# A minibinder against an NTF2-family protein from Staphylococcus kloosii

A tryptophan stood out on the β-sheet of the target, a nuclear transport factor 2 family protein from Staphylococcus kloosii, offering both a broad aromatic face and a hydrogen-bond donor. Around it lay a site rich in aromatic and aliphatic side chains, bordered by helices. All structures here were computed, and every effect on binding was a judgement drawn from a predicted interface, with nothing measured.

Target sequence: MNQAIKQQSDTETLSQFYAESFIAANLNGVNTGHKNETFQQMMHESYKYYRAIGTQEMKFLDVSVAKIDELHVIAHTTWQATYLKDDQEITIPFNAHYLLQIRQNKPVIFGWITGDEQQLLQEYGII

Starting minibinder: MVRSASYEDDDGRIARLYFTSNGQISLVTYDPDDPDAERRAREELEDDAPVLTPRGLSRALAAR

Structure prediction before any mutation:
């Protein structure tokens, strides 16, 4: 019960950092989304997936920013994920590039560019 | 864990973005000569619980 409540609270907390419309891009294409009633379900499915593949830790390593104009910046981030597979810890670094719009000191994500996560997880034997 | 990066806004103030491992983002603007503002910005970050990045959203969007 407390674990499920915490997960749901984390999803609602994260929702405030997303714009009403957003674009996700990687080497496999571009997808669009809206912050509607399915958003919480998609976040929940993401948490479920990452638990199922053995994710133990997601560590934020570094960030740099590039100013585009008065309202827009790009945040280049580096992360490290640790997975437990067959009683072994496997650590994988990855990048994510966030498109941010900032109004009244409130940054929101309206897009992100990532690498090919599925290929990366396959290469390391996680999936 | 918290990381940050900054840029200069159009008014000449420092805008510093803070990121947490749980995916929270905050921004604080301050005068470059005000070291207390930078310290306060670091102290305002609330949660550092491990949470998944929006990479899983990319997967869910592609499945639709």
């Amino acid at each position: 019960m407390n674990q499920a409540i915490k997960q749901q609270s984390d999803t609602e907390t994260l929702s405030q950092f997303y714009a009403e419309s957003f674009i996700a891009a990687n080497l496999n294409g571009v997808n669009t989304g809206h912050k509607n009633e399915t958003f919480q379900q998609m976040m929940h499915e993401s948490y479920k997936y990452y638990r199922a593949i053995g994710t133990q830790e997601m560590k934020f390593l570094d960030v740099s920013v590039a100013k585009i104009d008065e309202l827009h910046v790009i945040a280049h981030t580096t992360w490290q994920a640790t997975y437990l597979k067959d009683d072994q810890e496997i650590t994988i670094p990855f990048n994510a590039h966030y498109l941010l719009q900032i109004r009244q000191n409130k940054p929101v994500i309206f897009g992100w560019i990532t690498g090919d996560e599925q290929q990366l997880l396959q290469e390391y034997g996680i999936i | 864990m918290v990381r940050s990066a900054s840029y200069e806004d159009d008014d000449g103030r420092i805008a510093r973005l803070y990121f947490t491992s749980n995916g929270q983002i905050s921004l604080v603007t301050y005068d470059p000569d005000d070291p207390d503002a930078e310290r306060r910005a670091r102290e305002e970050l609330e949660d550092d619980a491990p949470v998944l990045t929006p990479r899983g959203l990319s997967r869910a969007l592609a499945a639709r």

That tryptophan was the target's W112, and in the starting model the binder's second helix lay against it through P54, L57 and S58. The binder's first strand ran along target residues 60 to 67, while its second and third strands covered hydrophobic residues including the target's L100, P107 and I109. Each trial made one substitution in the template, meaning the highest-ranked design up to that point, and was compared with it.

## The second helix and the strands

In the first trial, A60M left predicted affinity essentially unchanged. The binder's alanine, in the second helix, had touched the target's M42, and methionine extended that contact to E45 and S46. Elsewhere the hydrogen bond from binder T29 to target N105 disappeared. Covering more of this target helix brought no net benefit, and the starting design remained the template.

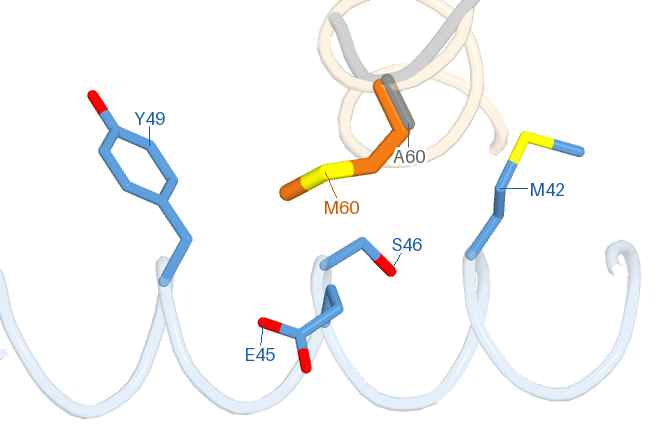
A60M beside the target's M42, E45, S46 and Y49, with the old side chain in gray, the new one in orange and target residues in blue. Each close-up shows one of several predicted models, with close polar atoms joined by dashes; a bond that most other predictions lack is treated as absent in the text.

T20F, in the second strand, scored level with the template. Threonine had only grazed the target's W79, and phenylalanine found no consistent partner at all, so the ring probably had no target surface to bury. The T29 hydrogen bond was again absent, as was the contact between binder L57 and target F39. Threonine stayed.

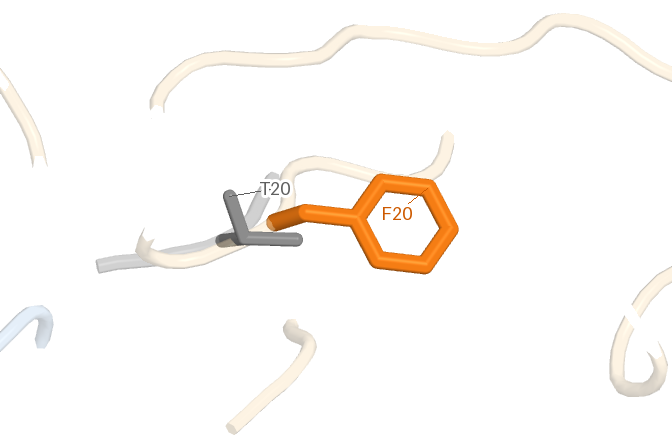
T20F, with no target residue near enough to be drawn.

S58T was expected neither to help nor to hurt. Serine in the second helix had been hydrogen-bonded to the target's W112, and threonine preserved the bond while adding a contact with the target's A24. Either small hydroxyl side chain appeared to do the job, and the substitution was not carried forward.

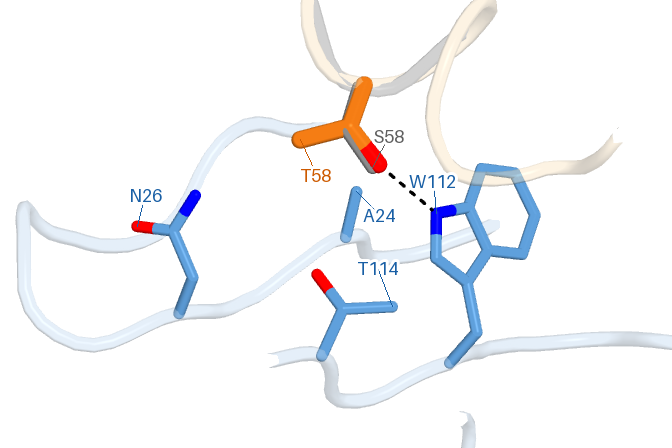
S58T with the target's A24, N26, W112 and T114.

The predicted effect of R59S, one residue along, was neutral. Arginine had rested against the target's Y49, which serine could hardly reach, and binder L17 also lost touch with target L100. Since shortening the side chain cost so little, the Y49 contact probably contributed little. The template kept its arginine.

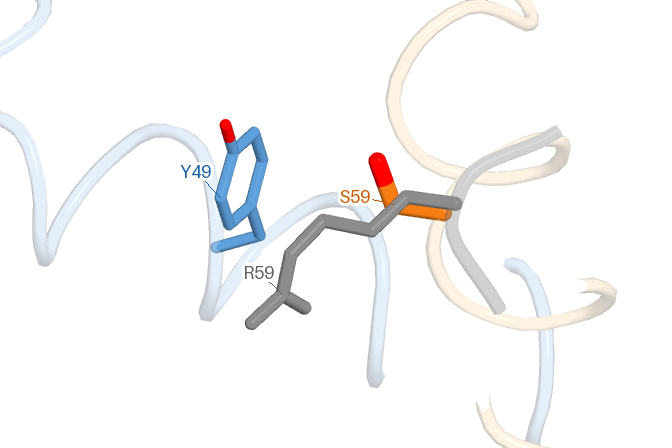
R59S next to the target's Y49.

Q24N, in the third strand, made no appreciable difference to predicted affinity. Glutamine and asparagine both lay against the target's F17, so the amide could be drawn in by a methylene without losing its partner. The template was unchanged.

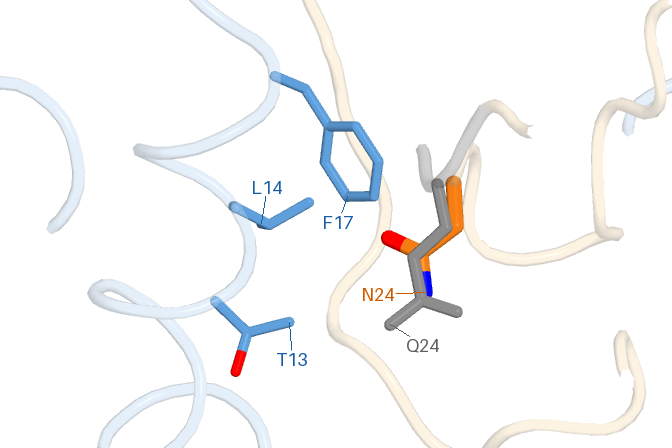
Q24N with the target's T13, L14 and F17.

## The binder's loops

V51M scored about the same as the template. Valine, in the loop leading into the second helix, had just brushed the target's L14, whereas methionine settled against W79. Binder R3 gained a hydrogen bond to the backbone of target F60, and T29 lost its bond to N105. The new hydrophobic contact yielded no overall advantage, and valine was retained.

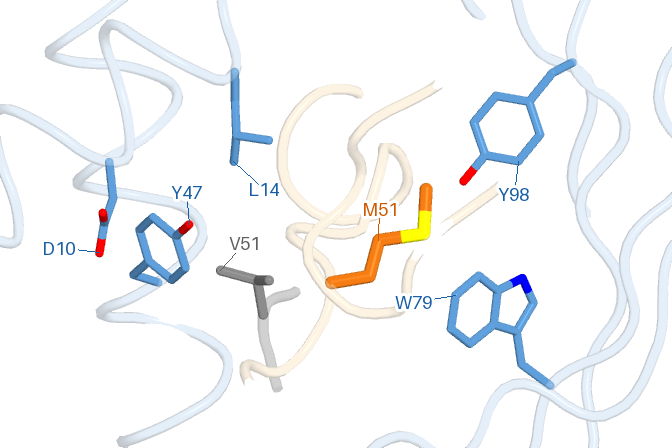
V51M among the target's D10, L14, Y47, W79 and Y98.

D10K, in the loop after the binder's first strand, had no clear predicted effect. The aspartate had formed a salt bridge with the target's K67 while sitting near the like charge of E70. Lysine gave up the bridge and lay against E70, and binder R64 picked up a contact with target M42. With opposite charges side by side on the target, reversing the binder's charge may simply have exchanged one compromise for another. It was not adopted.

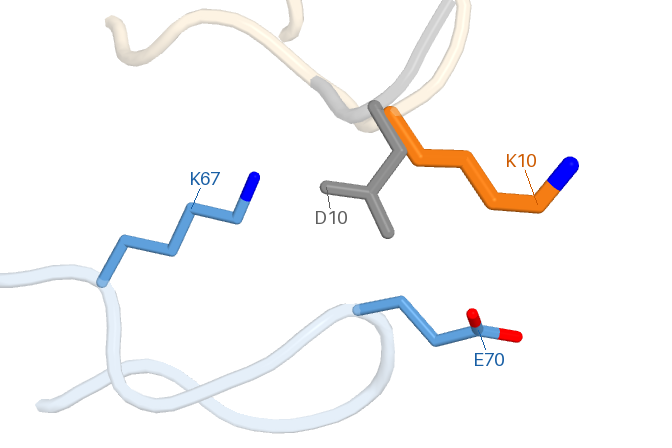
The binder's D10K with the target's K67 and E70.

With L52F, predicted affinity increased. Leucine, in the loop before the second helix, had engaged only the target's Y47. Phenylalanine kept that partner and also reached L14, Y18 and M43, which suggested that the larger, flat ring filled a hydrophobic pocket that leucine had left partly empty.

The rest of the interface adjusted too. Binder R3 gained a hydrogen bond to the target's F60 backbone and a contact with V63, and binder F19 met target Y98. The hydrogen bonds from binder E8 to K67 and from T29 to N105 were lost, along with the contact of binder T53 with M58. L52F entered the template.

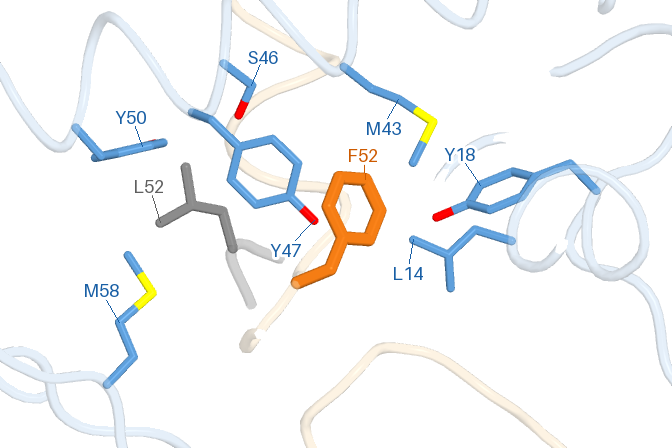
L52F surrounded by the target's L14, Y18, M43, S46, Y47, Y50 and M58.

On this new template, D10N was expected to leave affinity where it was. Asparagine replaced the salt bridge to the target's K67 with a hydrogen bond and touched E70 without charge repulsion, and the backbone bond from binder E8 to K67 returned. Negative, positive and neutral side chains had now all performed alike at binder position 10, so its charge seemed unimportant. Aspartate stayed.

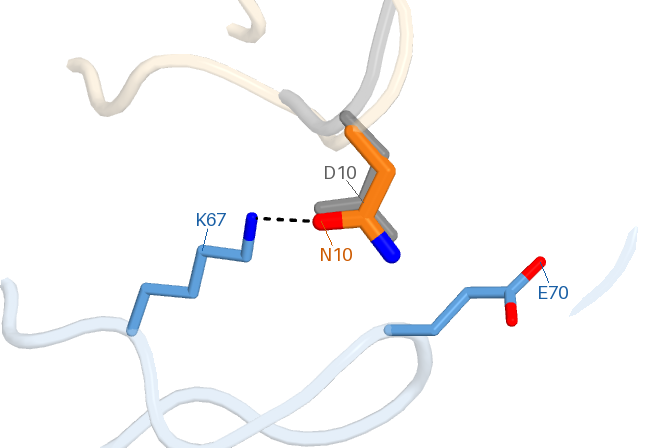
The binder's D10N with the target's K67 and E70.

R64K, at the binder's C-terminus, scored neither above nor below the template to any real degree. Arginine had leaned on the target's M42, while lysine made no persistent contact. That terminal interaction was apparently dispensable, and the template was left alone.

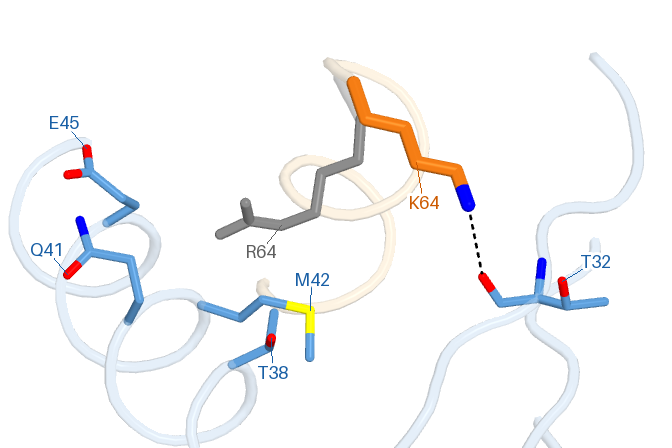
R64K near the target's T32, T38, Q41, M42 and E45.

## Around the target's N105 and E117

A15R, in the second strand, was expected to enhance affinity. Alanine had made no lasting contact, and arginine came just within reach of the target's E70, I102 and N105. Binder T29 regained its hydrogen bond to N105 and binder T53 met target F94, while binder L17 lost I102 and the P54 backbone lost a hydrogen bond to W112. A positive charge near E70 was a plausible advantage, though such glancing contacts did not fully account for the gain. The substitution joined L52F in the template.

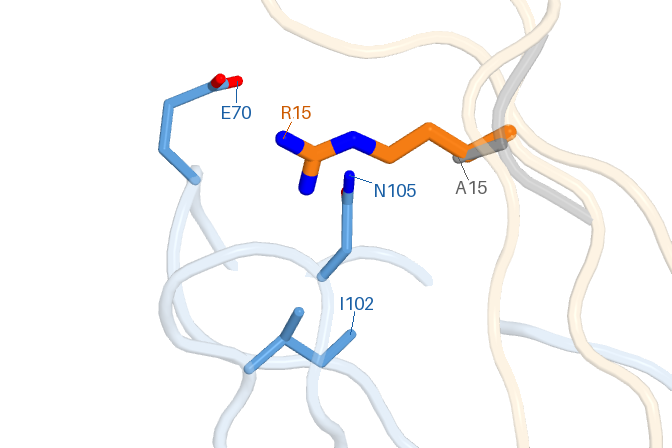
A15R with the target's E70, I102 and N105.

The predicted effect of R55Q was positive. Arginine, early in the second helix, had contacted the target's Y50 and F94, hydrogen-bonded to Y83 and formed a salt bridge with E117. Glutamine kept F94, added T114 and held E117 through a hydrogen bond, giving up both tyrosines. Farther away, binder S21 came against target F60 and W79, and binder R3 against D62.

A salt bridge has to repay the cost of stripping water from its charges, so a shorter, neutral amide may have suited this partly aromatic setting better. It may also have let the binder seat differently. The template now carried L52F+A15R+R55Q.

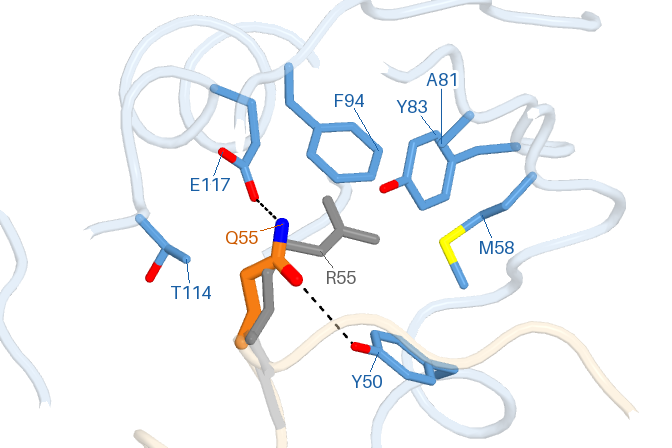
R55Q with the target's Y50, M58, A81, Y83, F94, T114 and E117.

L27Y, in the third strand, scored far below the template. Leucine had nestled against the target's I102, N105 and P107. Tyrosine retained those neighbours and added hydrogen bonds to the backbone and side chain of N105, and binder F19 and F52 gained contacts with target V63 and Y18, respectively.

The local contacts did not explain so large a drop. The first strand did change, however: binder R3 lost D62, E8 lost its backbone bond to K67, and D9 no longer sat near the like charge of E70. The bulkier ring may have disturbed how the binder's sheet lay on the target. Leucine was kept.

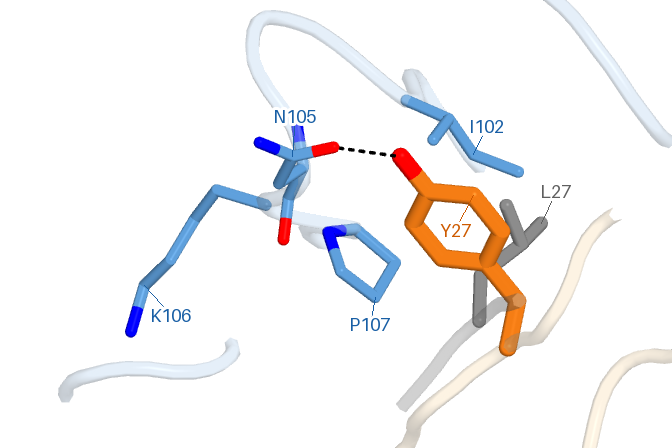
L27Y with the target's I102, N105, K106 and P107.

## Along the target helix bearing M42 and Y49

G56A, in the binder's second helix, was expected to hurt. Glycine had sat lightly against the target's S46, Y49 and Y50. Alanine pressed on S46 and Y50 and made a backbone hydrogen bond to S46, and binder P54 recovered its bond to W112, but the neighbouring L57 lost the target's M43. Although alanine usually favors a helix, its methyl group may have held this one slightly away from the target. Glycine remained.

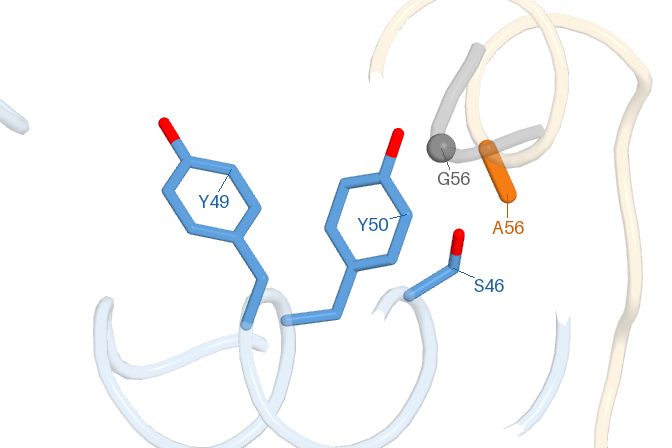
G56A facing the target's S46, Y49 and Y50.

Predicted affinity decreased with R59W. Tryptophan lay against the target's Y49 just as arginine had, with no new partner of its own. Binder L61 gained target T32, but T53 lost F94, and R64 lost both M42 and a salt bridge to E45. Since serine had been tolerated here on the starting design, the trouble was more likely the indole's bulk than the missing charge. The substitution was dropped.

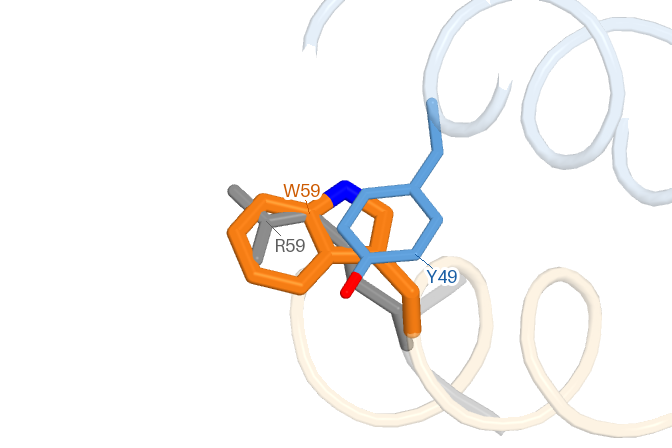
R59W against the target's Y49.

L61G was expected to reduce affinity sharply. The binder's leucine, late in the second helix, had been lodged among the target's F22, M42 and W112, and glycine kept only a faint contact with M42. The whole binder shifted: F19 gained target V63 and L100, and I25 gained F17, while R3 lost D62 and V63, and L17 lost V65. Removing a hydrophobic anchor probably caused this, perhaps compounded by glycine loosening the helix. The template kept leucine.

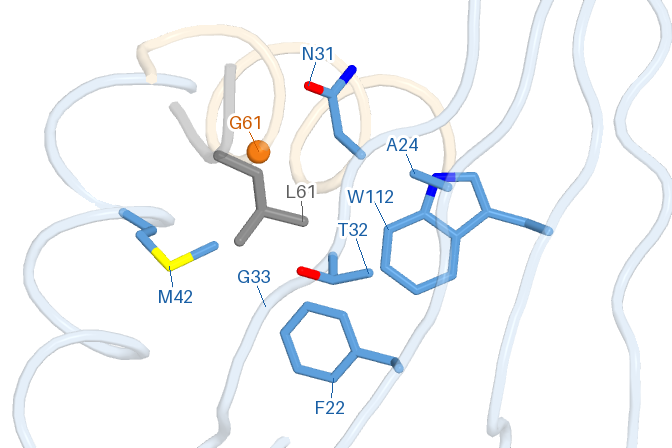
The binder's L61G with the target's F22, A24, N31, T32, G33, M42 and W112.

## The resulting complex

The best design overall was L52F+A15R+R55Q, which scored far above the starting minibinder and had a confidently predicted interface. In its model, binder R15 formed a salt bridge with the target's E70.

Final minibinder: MVRSASYEDDDGRIRRLYFTSNGQISLVTYDPDDPDAERRAREELEDDAPVFTPQGLSRALAAR

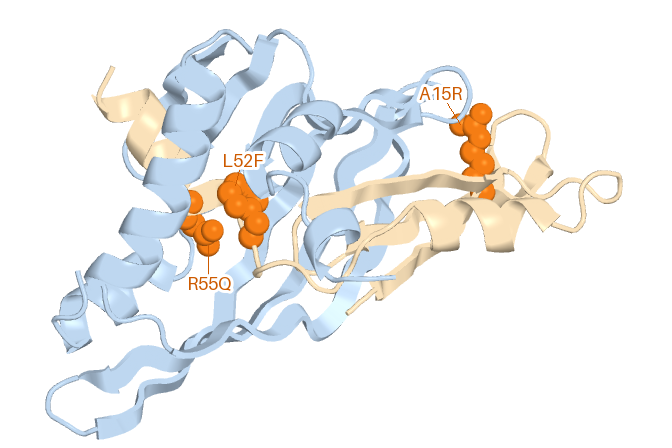
The whole final complex, with the target in pale blue, the binder in pale orange and the side chains that differ from the start as orange spheres.

## What this target wanted from a binder

The predictions favored a hydrophobic core built on the binder's second helix and the loop before it. That meant phenylalanine at 52 for the target's L14, M43 and Y47, and leucine at 61 for F22, M42 and W112. Glycine was preferred to alanine at 56, and either serine or threonine at 58 supplied the hydrogen bond to W112. Binder P54 and L57 also contacted W112, and R3, A5, Y7, L17, F19 and I25 lined the target's sheet, although none of these was varied.

The models also preferred leucine at binder position 27 against the target's I102 and P107, arginine at 15 near E70, and neutral glutamine at 55 between F94 and E117. Positions 10, 20, 24, 51, 60 and 64 were indifferent to the replacements tried. The changes to avoid, on these predictions, were stripping the side chain from 61, crowding 56, and placing large aromatic rings at 27 or 59. Extra contacts or hydrogen bonds alone were a poor guide to predicted affinity, and added hydrophobic bulk paid off only at 52, where there appeared to be a pocket to receive it.